# Fitting an antibody to ribosomal protein L22

The surface covered on this target, 50S ribosomal protein L22 from Cytomitobacter, runs from a helix through a glycine-rich loop to the strands at and beside the C-terminus. The binder is an antibody Fv, numbered sequentially along each chain.

Target: MINRFVVAKSNKIYGKPFCFQMIARSMSGCDAHRVVGALDHMPGKYARILKTLVDSAIANAMDKGIDGSLIVDEVVVGRGKYLKRIEFKGRGRVGTKYRPFSNIRVVLKNV

Starting design: VH: EVQLVQSGAEVKKPGASVKVSCKASGYTFTYSFMHWVRQAPGQGLEWMGRINPRNGATNYAQKFQGRVTMTRDTSISTAYMELSRLRSDDTAVYYCARPNLTYWGQGTLVTVSS VL: QSVLTQPPSVSEAPRQRVTISCSGSSSNIGIQNVHWYQQLPGKAPKLLIYYNNKRHAGVSDRFSGSKSGTSASLAISGLQSEDEADYYCAAPDSSTQTWVFGGGTKLTVL

The two are predicted to dock like this:
């Protein structure tokens, strides 16, 4: 039996790694098309971004001519940089805001 | 919920062509191959071919090469199978199905009679 | 002629076990995964077993599949009258880049 793998990844995604990971934990072992459907029904940017990555991995499989079931093998969420951002709060006050970034890799397995 | 809804039954004369449609819903149409399989009365399943709806690329069973054309319209998530120069032995139920043949359309009876 | 070979029919008494064989070649079953379909009279085929031995959602654990070499087998235990149907194996064929079916096996519960 030969299992083929397809990968999609994206780096420097604006978003908290923990929030991506909370959704990602439920994706492993599931049918990729069902995962896309489930993510499509979830509100918020974290689900939307994960859906886009799964869609990209499915598209990569199609481009390779892989025909058959695709199972989410793993979703790896890595911590990216926190970018410091100056925020003006009015009345001459200045605050600091950190913008978290994540690196995400989605692996599908043709089973 | 994945659904594949096919066009209605057709009666054709020998030498004519038939074009069967298969409208997909419940998934991203361009990210899944579409297969066509037929079954003559009292006979087994026979794979006809497949189309990659992302780019339109096709693979046909040798038996149908030259007589079958598979196309799609991504704007309405619909696949088409056209079989030309019909003969009486082309009388069959024609099915569309997704990869691993996991979801099947309801079938379209095509009857070829003189 | 079908590319994959199945017996045309099998029969067995209720509550017993039956197996349905599917014989292919090195270019299909030998290196590809096998799928099994049940077709009740007048209905479209339904997936039972995919990727040799995995049950589709909602399929009873009375159904099991296996693969060895260039052959595959579907086993049905605890036979019930509602299991009477036609059963088909299918697999991709790497040499032709097509899919191939078995000829089908009619199961009769005696």
């Amino acid at each position: 039996m030969i299992n083929r793998f397809v990968v999609a990844k994206s780096n420097k995604i604006y978003g908290k790694p923990f929030c991506f990971q909370m959704i990602a934990r439920s994706m492993s072992g599931c049918d990729a098309h069902r995962v896309v459907g489930a993510l499509d029904h979830m509100p918020g940017k974290y689900a939307r971004i994960l859906k886009t990555l799964v869609d990209s991995a499915i598209a990569n499989a199609m481009d390779k001519g892989i025909d058959g079931s695709l199972i989410v093998d793993e979703v790896v969420v890595g911590r990216g940089k926190y970018l410091k951002r100056i925020e003006f709060k009015g009345r001459g006050r200045v605050g600091t805001k950190y913008r978290p970034f994540s690196n995400i890799r989605v692996v599908l397995k043709n089973v | 919920e994945v659904q594949l809804v096919q066009s209605g039954a057709e009666v054709k004369k020998p030498g004519a062509s038939v074009k069967v449609s298969c409208k997909a819903s419940g998934y991203t149409f361009t990210y899944s191959f579409m297969h066509w399989v037929r079954q003559a009365p009292g006979q087994g399943l026979e794979w006809m071919g497949r189309i990659n709806p992302r780019n339109g690329a096709t693979n046909y069973a040798q038996k149908f090469q030259g007589r079958v054309t598979m196309t799609r319209d991504t704007s309405i998530s619909t696949a088409y199978m056209e079989l030309s120069r019909l003969r009486s032995d082309d009388t069959a139920v024609y099915y569309c199905a997704r990869p691993n043949l996991t979801y099947w359309g309801q079938g379209t009876l095509v009857t070829v009679s003189s | 002629q079908s590319v994959l070979t199945q017996p045309p029919s099998v029969s067995e008494a209720p509550r017993q076990r039956v197996t349905i064989s599917c014989s292919g070649s090195s270019s299909n079953i030998g290196i590809q995964n096998v799928h099994w379909y049940q077709q009740l009279p007048g209905k479209a085929p339904k997936l039972l077993i995919y990727y040799n031995n995995k049950r589709h959602a909602g399929v009873s654990d009375r159904f099991s599949g296996s693969k060895s070499g260039t052959s595959a087998s579907l086993a049905i235990s605890g036979l019930q009258s509602e299991d009477e149907a036609d059963y088909y194996c299918a697999a991709p064929d790497s040499s032709t880049q097509t899919w191939v079916f078995g000829g089908g096996t009619k199961l009769t519960v005696l």

At the start, heavy-chain Y31, N52 and R54 meet the target helix between D55 and D63. Heavy-chain F33, H35 and R50 gather around target D67 in the loop, heavy-chain N100 meets target G68 and S69, and light-chain Y51 lies against target S69, N110 and V111.

All structures and binding changes here come from computational prediction, with nothing measured in the lab. Each candidate is made from, and compared with, the working design, meaning the best so far.

## The rim and the central loop

Heavy-chain T28 and T102 have no stable target contact, and light-chain N33 only grazes target M1 and V111. What does heavy-chain T28I + heavy-chain T102R + light-chain N33D do?

Prediction: This is a better predicted binder, and it becomes the working design. Heavy-chain I28 rests on target V36, heavy-chain R102 hydrogen-bonds to target S69 and the V111 backbone, and light-chain D33 forms a salt bridge with target R4. Among other shifts, heavy-chain R54 moves its salt bridge from target D63 to D55, and heavy-chain R50 loses its bridge to target D67. The wider footprint probably helps, but no single mutation can be credited.

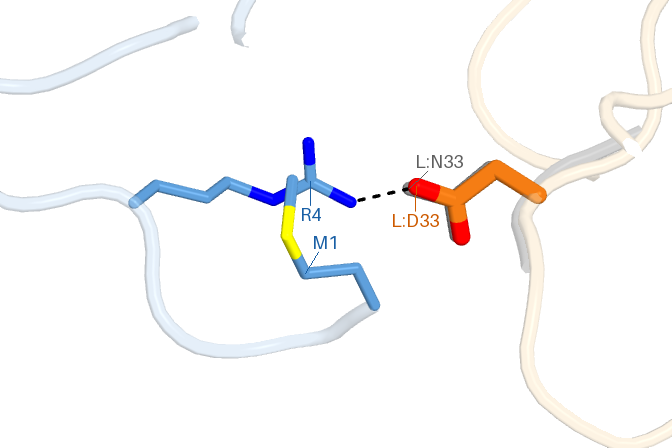
Light-chain N33D near target M1 and R4, with the old binder overlaid on the new pose, the old side chain gray, the new one orange and target residues blue. Only one of the repeated predictions is pictured each time, with dashes for its possible hydrogen bonds; a bond that most other predictions lack is treated as absent in the text.

Heavy-chain P53 just brushes target M62. How does P53E fare?

Prediction: It is predicted to be severely damaging. The glutamate gains nothing, while heavy-chain N52 loses its packing on target M62 and heavy-chain P99 its packing on target D67. Proline's rigid ring may be shaping the binder's loop.

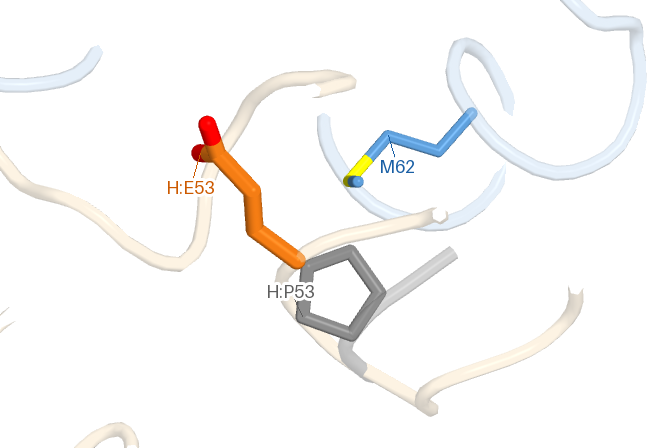
Heavy-chain P53E beside target M62.

Heavy-chain P99 sits against target D67 and G68. What follows from P99N?

Prediction: The mutation is predicted to be advantageous and is kept. Asparagine stays against target G68 and hydrogen-bonds to the side chain and backbone of target S69. Its amide can donate and accept hydrogen bonds, which likely suits this polar stretch.

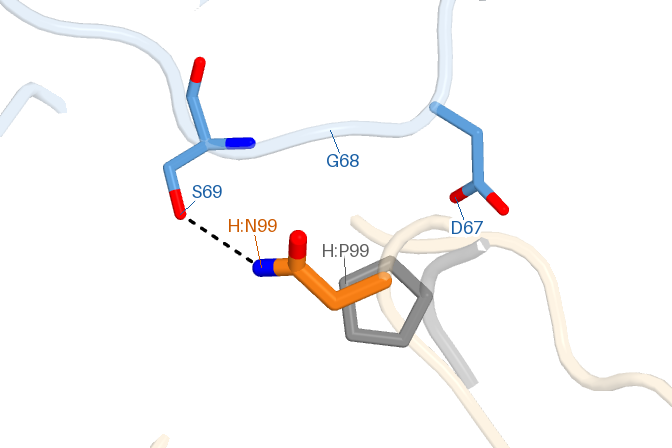
Heavy-chain P99N with target D67, G68 and S69.

Heavy-chain S32 skims target M62 and D67, heavy-chain F33 covers target M62, G65 and D67, and heavy-chain N99 engages target G68 and S69. What about S32N + F33L + N99S?

Prediction: The result is a far poorer predicted binder. Heavy-chain N32 bonds to the backbone of target D67 and leucine covers the same patch as phenylalanine, but serine loses the bonds to target S69. Heavy-chain I28 and Y31 also lose packing. These losses may explain the drop, though the mutations' effects cannot be separated.

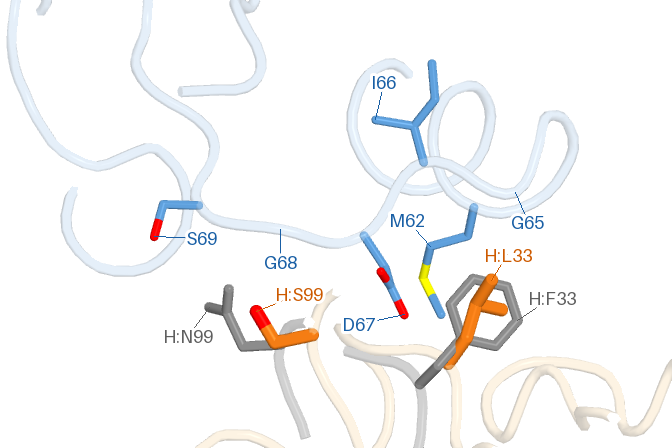
Heavy-chain F33L + N99S along target M62 and G65 through S69.

## Around the target's C-terminus

Light-chain Y51 lies against target R4 and V111 and hydrogen-bonds to target N110. How does Y51L compare?

Prediction: It is predicted to be tolerated, with no clear gain, so tyrosine stays. Leucine retains only the packing on target V111, suggesting that the ring and hydroxyl are dispensable.

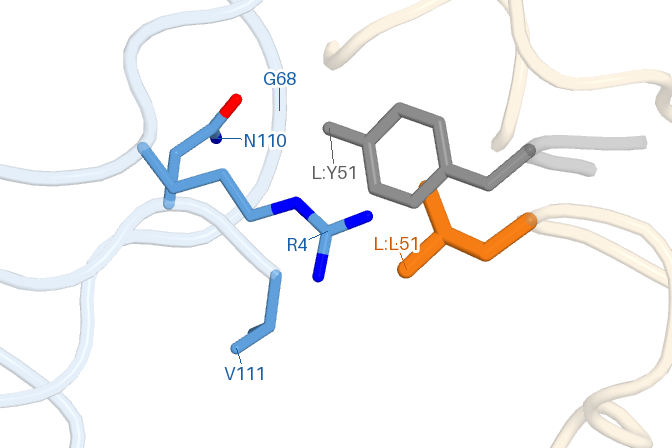
Light-chain Y51L among target R4, G68, N110 and V111.

Heavy-chain R102 hydrogen-bonds to target S69 and the V111 backbone. What happens with R102F?

Prediction: This candidate is a poorer predicted binder. Phenylalanine finds no lasting contact, probably because its ring cannot replace arginine's hydrogen-bond donors.

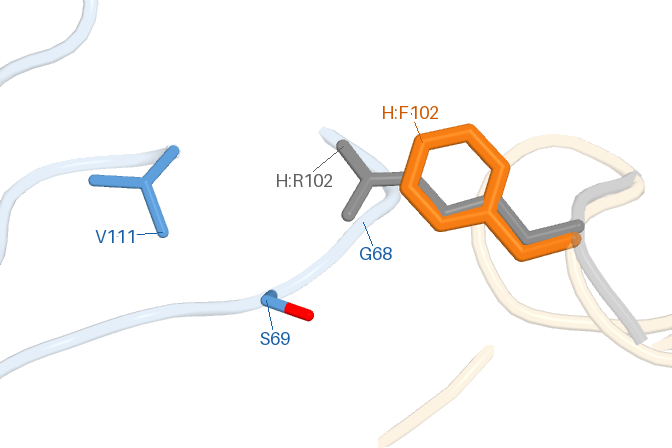
Heavy-chain R102F near target G68, S69 and V111.

## The helical face and its neighbours

Heavy-chain Y31 nestles among target H33, V36, D55 and I58, hydrogen-bonding to D55. What is the effect of Y31L?

Prediction: The change is predicted to be strongly damaging. Leucine contacts target H33 and I58 but no longer V36 or D55, and the salt bridge from heavy-chain R54 to target D55 disappears. Tyrosine seems to fit because it pairs a broad ring with a polar tip.

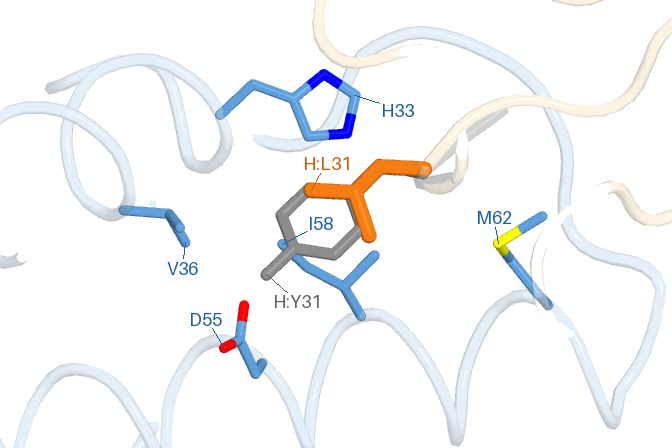
Heavy-chain Y31L with target H33, V36, D55, I58 and M62.

Heavy-chain I28 rests on target H33 and V36, heavy-chain R50 grazes target G65, and light-chain D33 pairs with target R4. Where does heavy-chain I28H + heavy-chain R50H + light-chain D33Y lead?

Prediction: It gives a much poorer predicted binder. Heavy-chain H28 keeps only target H33, and the other new side chains make no stable contact. The salt bridges to target R4 and D55 vanish, as does the bond from heavy-chain R102 to target V111. Any of these losses could contribute.

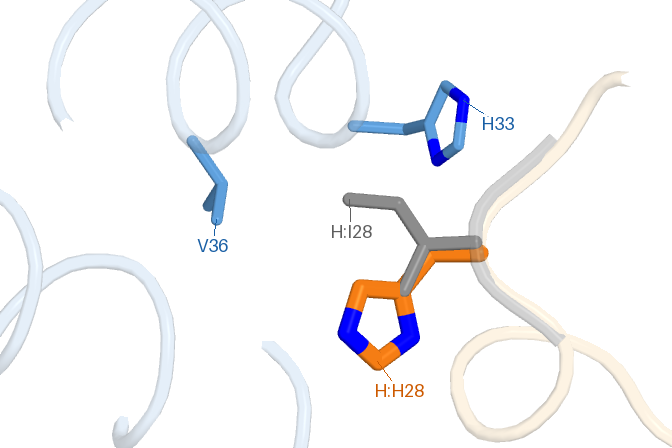
Heavy-chain I28H beside target H33 and V36.

Heavy-chain T30 is in glancing contact with target M62. What does T30I bring?

Prediction: The mutation is predicted to be neutral and is not kept. Isoleucine hardly reaches target M62 either, so its hydrophobic surface probably goes unused.

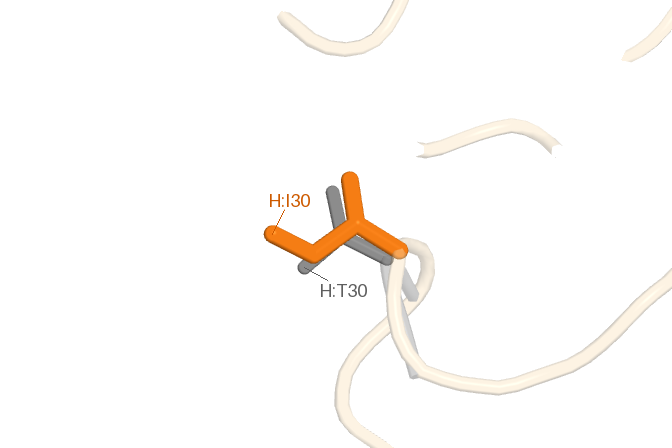
Heavy-chain T30I, with no target residue close enough to draw.

## Between the helices and the loop

Heavy-chain S32 lightly touches target M62 and D67, heavy-chain N99 engages target G68 and S69, and light-chain Q32 has no regular partner. How does heavy-chain S32D + heavy-chain N99E + light-chain Q32E do?

Prediction: Together they are predicted to be damaging. Heavy-chain D32 sits close to target D67, where like charges may repel. Heavy-chain E99 still bonds to the side chain of target S69 but not its backbone, and light-chain E32 merely brushes target I2. The blame cannot be placed on one mutation.

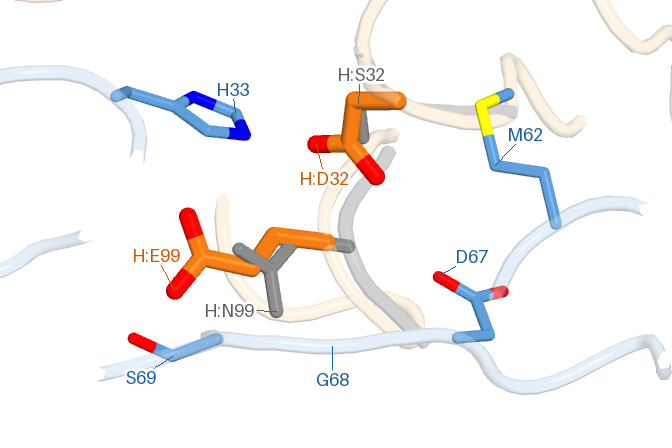
Heavy-chain S32D + N99E with target H33, M62, D67, G68 and S69.

Heavy-chain I28 meets target H33 and V36, heavy-chain F33 covers target M62, G65 and D67, and heavy-chain R102 bonds to target S69 and V111. What comes of I28W + F33K + R102K?

Prediction: This is a far poorer predicted binder. The antibody cannot be placed reliably on the target, so contacts offer no explanation.

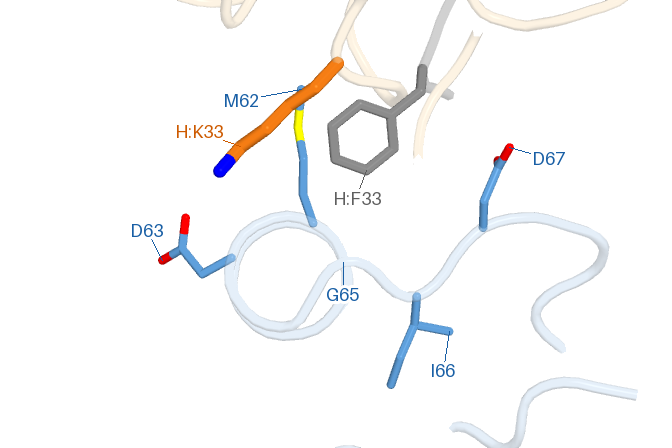
Heavy-chain F33K with target M62, D63, G65, I66 and D67.

Heavy-chain S32 still only skims target M62 and D67. What about S32E?

Prediction: A better predicted binder results, and it becomes the working design. Glutamate packs against target H33, although heavy-chain N100 loses its packing on target G68. Being longer than aspartate, it may reach the histidine while carrying its charge clear of target D67.

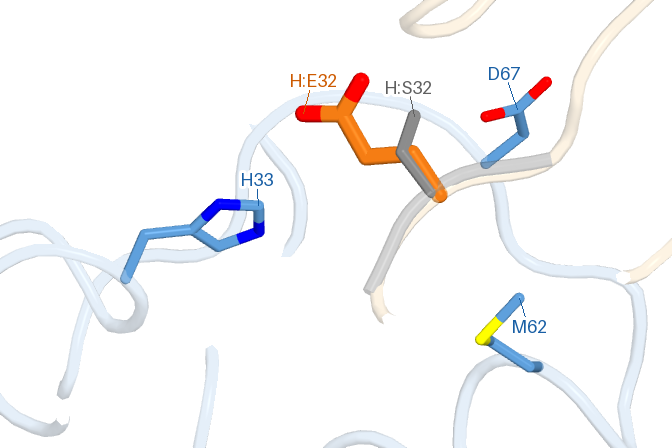
Heavy-chain S32E near target H33, M62 and D67.

## Along the target's strands

Heavy-chain N100 contacts target D67, light-chain I31 grazes target I2, and light-chain Y51 bonds to target R4, N110 and V111. How does heavy-chain N100Y + light-chain I31L + light-chain Y51Q compare?

Prediction: The combination is predicted to be damaging. Heavy-chain Y100 adds contacts with target G68, N110 and V111, and light-chain L31 remains peripheral. However, light-chain Q51 loses target R4, and heavy-chain R102 loses its bonds to target S69 and V111. The new tyrosine may displace that arginine, though no candidate tests it alone.

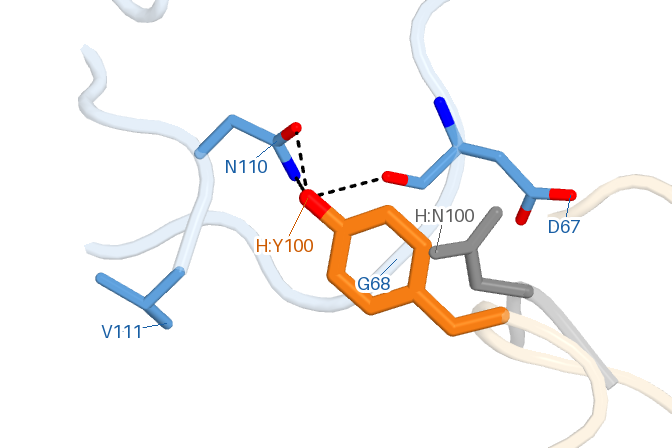
Heavy-chain N100Y among target D67, G68, N110 and V111.

In the working design, heavy-chain R102 bonds to target S69 and V111. What does R102M do?

Prediction: Methionine makes a poorer predicted binder. Like phenylalanine, it holds no stable contact, suggesting that a long, flexible side chain is not enough without the polar end.

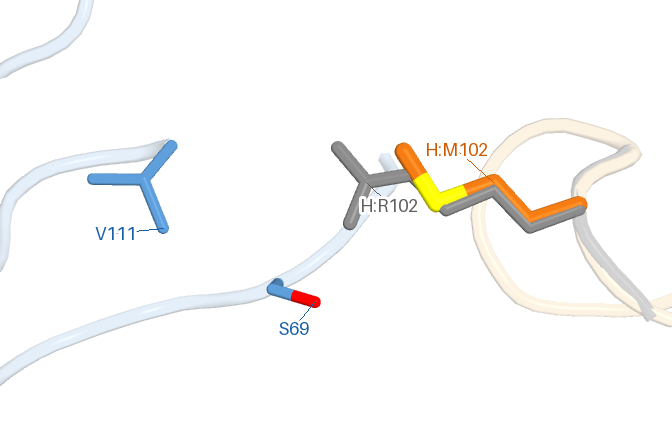
Heavy-chain R102M beside target S69 and V111.

Light-chain Y50, in the framework, scarcely reaches target V111. What changes with Y50F?

Prediction: It is predicted to be tolerated, performing about the same, and is not adopted. Phenylalanine makes no lasting contact, so the hydroxyl probably contributes little.

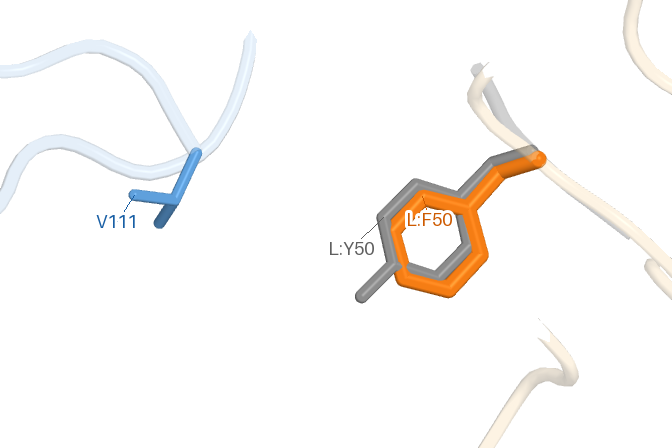
Light-chain Y50F near target V111.

## The whole interface

The best design carries heavy-chain T28I + S32E + P99N + T102R and light-chain N33D. It is a far better predicted binder than the start, with a confidently modelled interface.

Final design: VH: EVQLVQSGAEVKKPGASVKVSCKASGYIFTYEFMHWVRQAPGQGLEWMGRINPRNGATNYAQKFQGRVTMTRDTSISTAYMELSRLRSDDTAVYYCARNNLRYWGQGTLVTVSS VL: QSVLTQPPSVSEAPRQRVTISCSGSSSNIGIQDVHWYQQLPGKAPKLLIYYNNKRHAGVSDRFSGSKSGTSASLAISGLQSEDEADYYCAAPDSSTQTWVFGGGTKLTVL

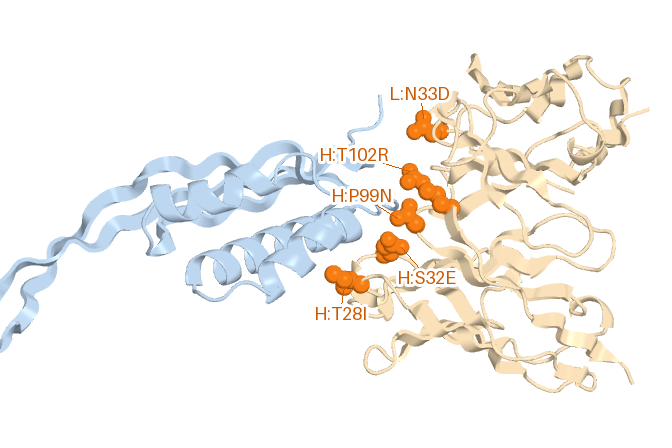
The final complex, with the target pale blue, the binder pale orange and the side chains that differ from the start as orange spheres.

On the target's helices, the predictions favor tyrosine at heavy-chain 31, spanning target H33, V36, D55 and I58, and glutamate at heavy-chain 32, against target H33. Near target S69 they favor hydrogen-bonding side chains: asparagine at heavy-chain 99 and arginine at heavy-chain 102.

The favored design also has hydrophobic heavy-chain I28 on target V36, aromatic heavy-chain F33 over target M62 and the loop, and acidic light-chain D33 opposite target R4, though these positions are only changed in groups. Heavy-chain H35 and R54, never mutated, supply polar partners for target D67 and D55 respectively.

Heavy-chain 30 and light-chain 50 and 51 accept the single substitutions tried without predicted gain. The predictions argue against leucine at heavy-chain 31, glutamate in place of heavy-chain P53, nonpolar side chains at heavy-chain 102 and, more tentatively, a negative charge held close to target D67.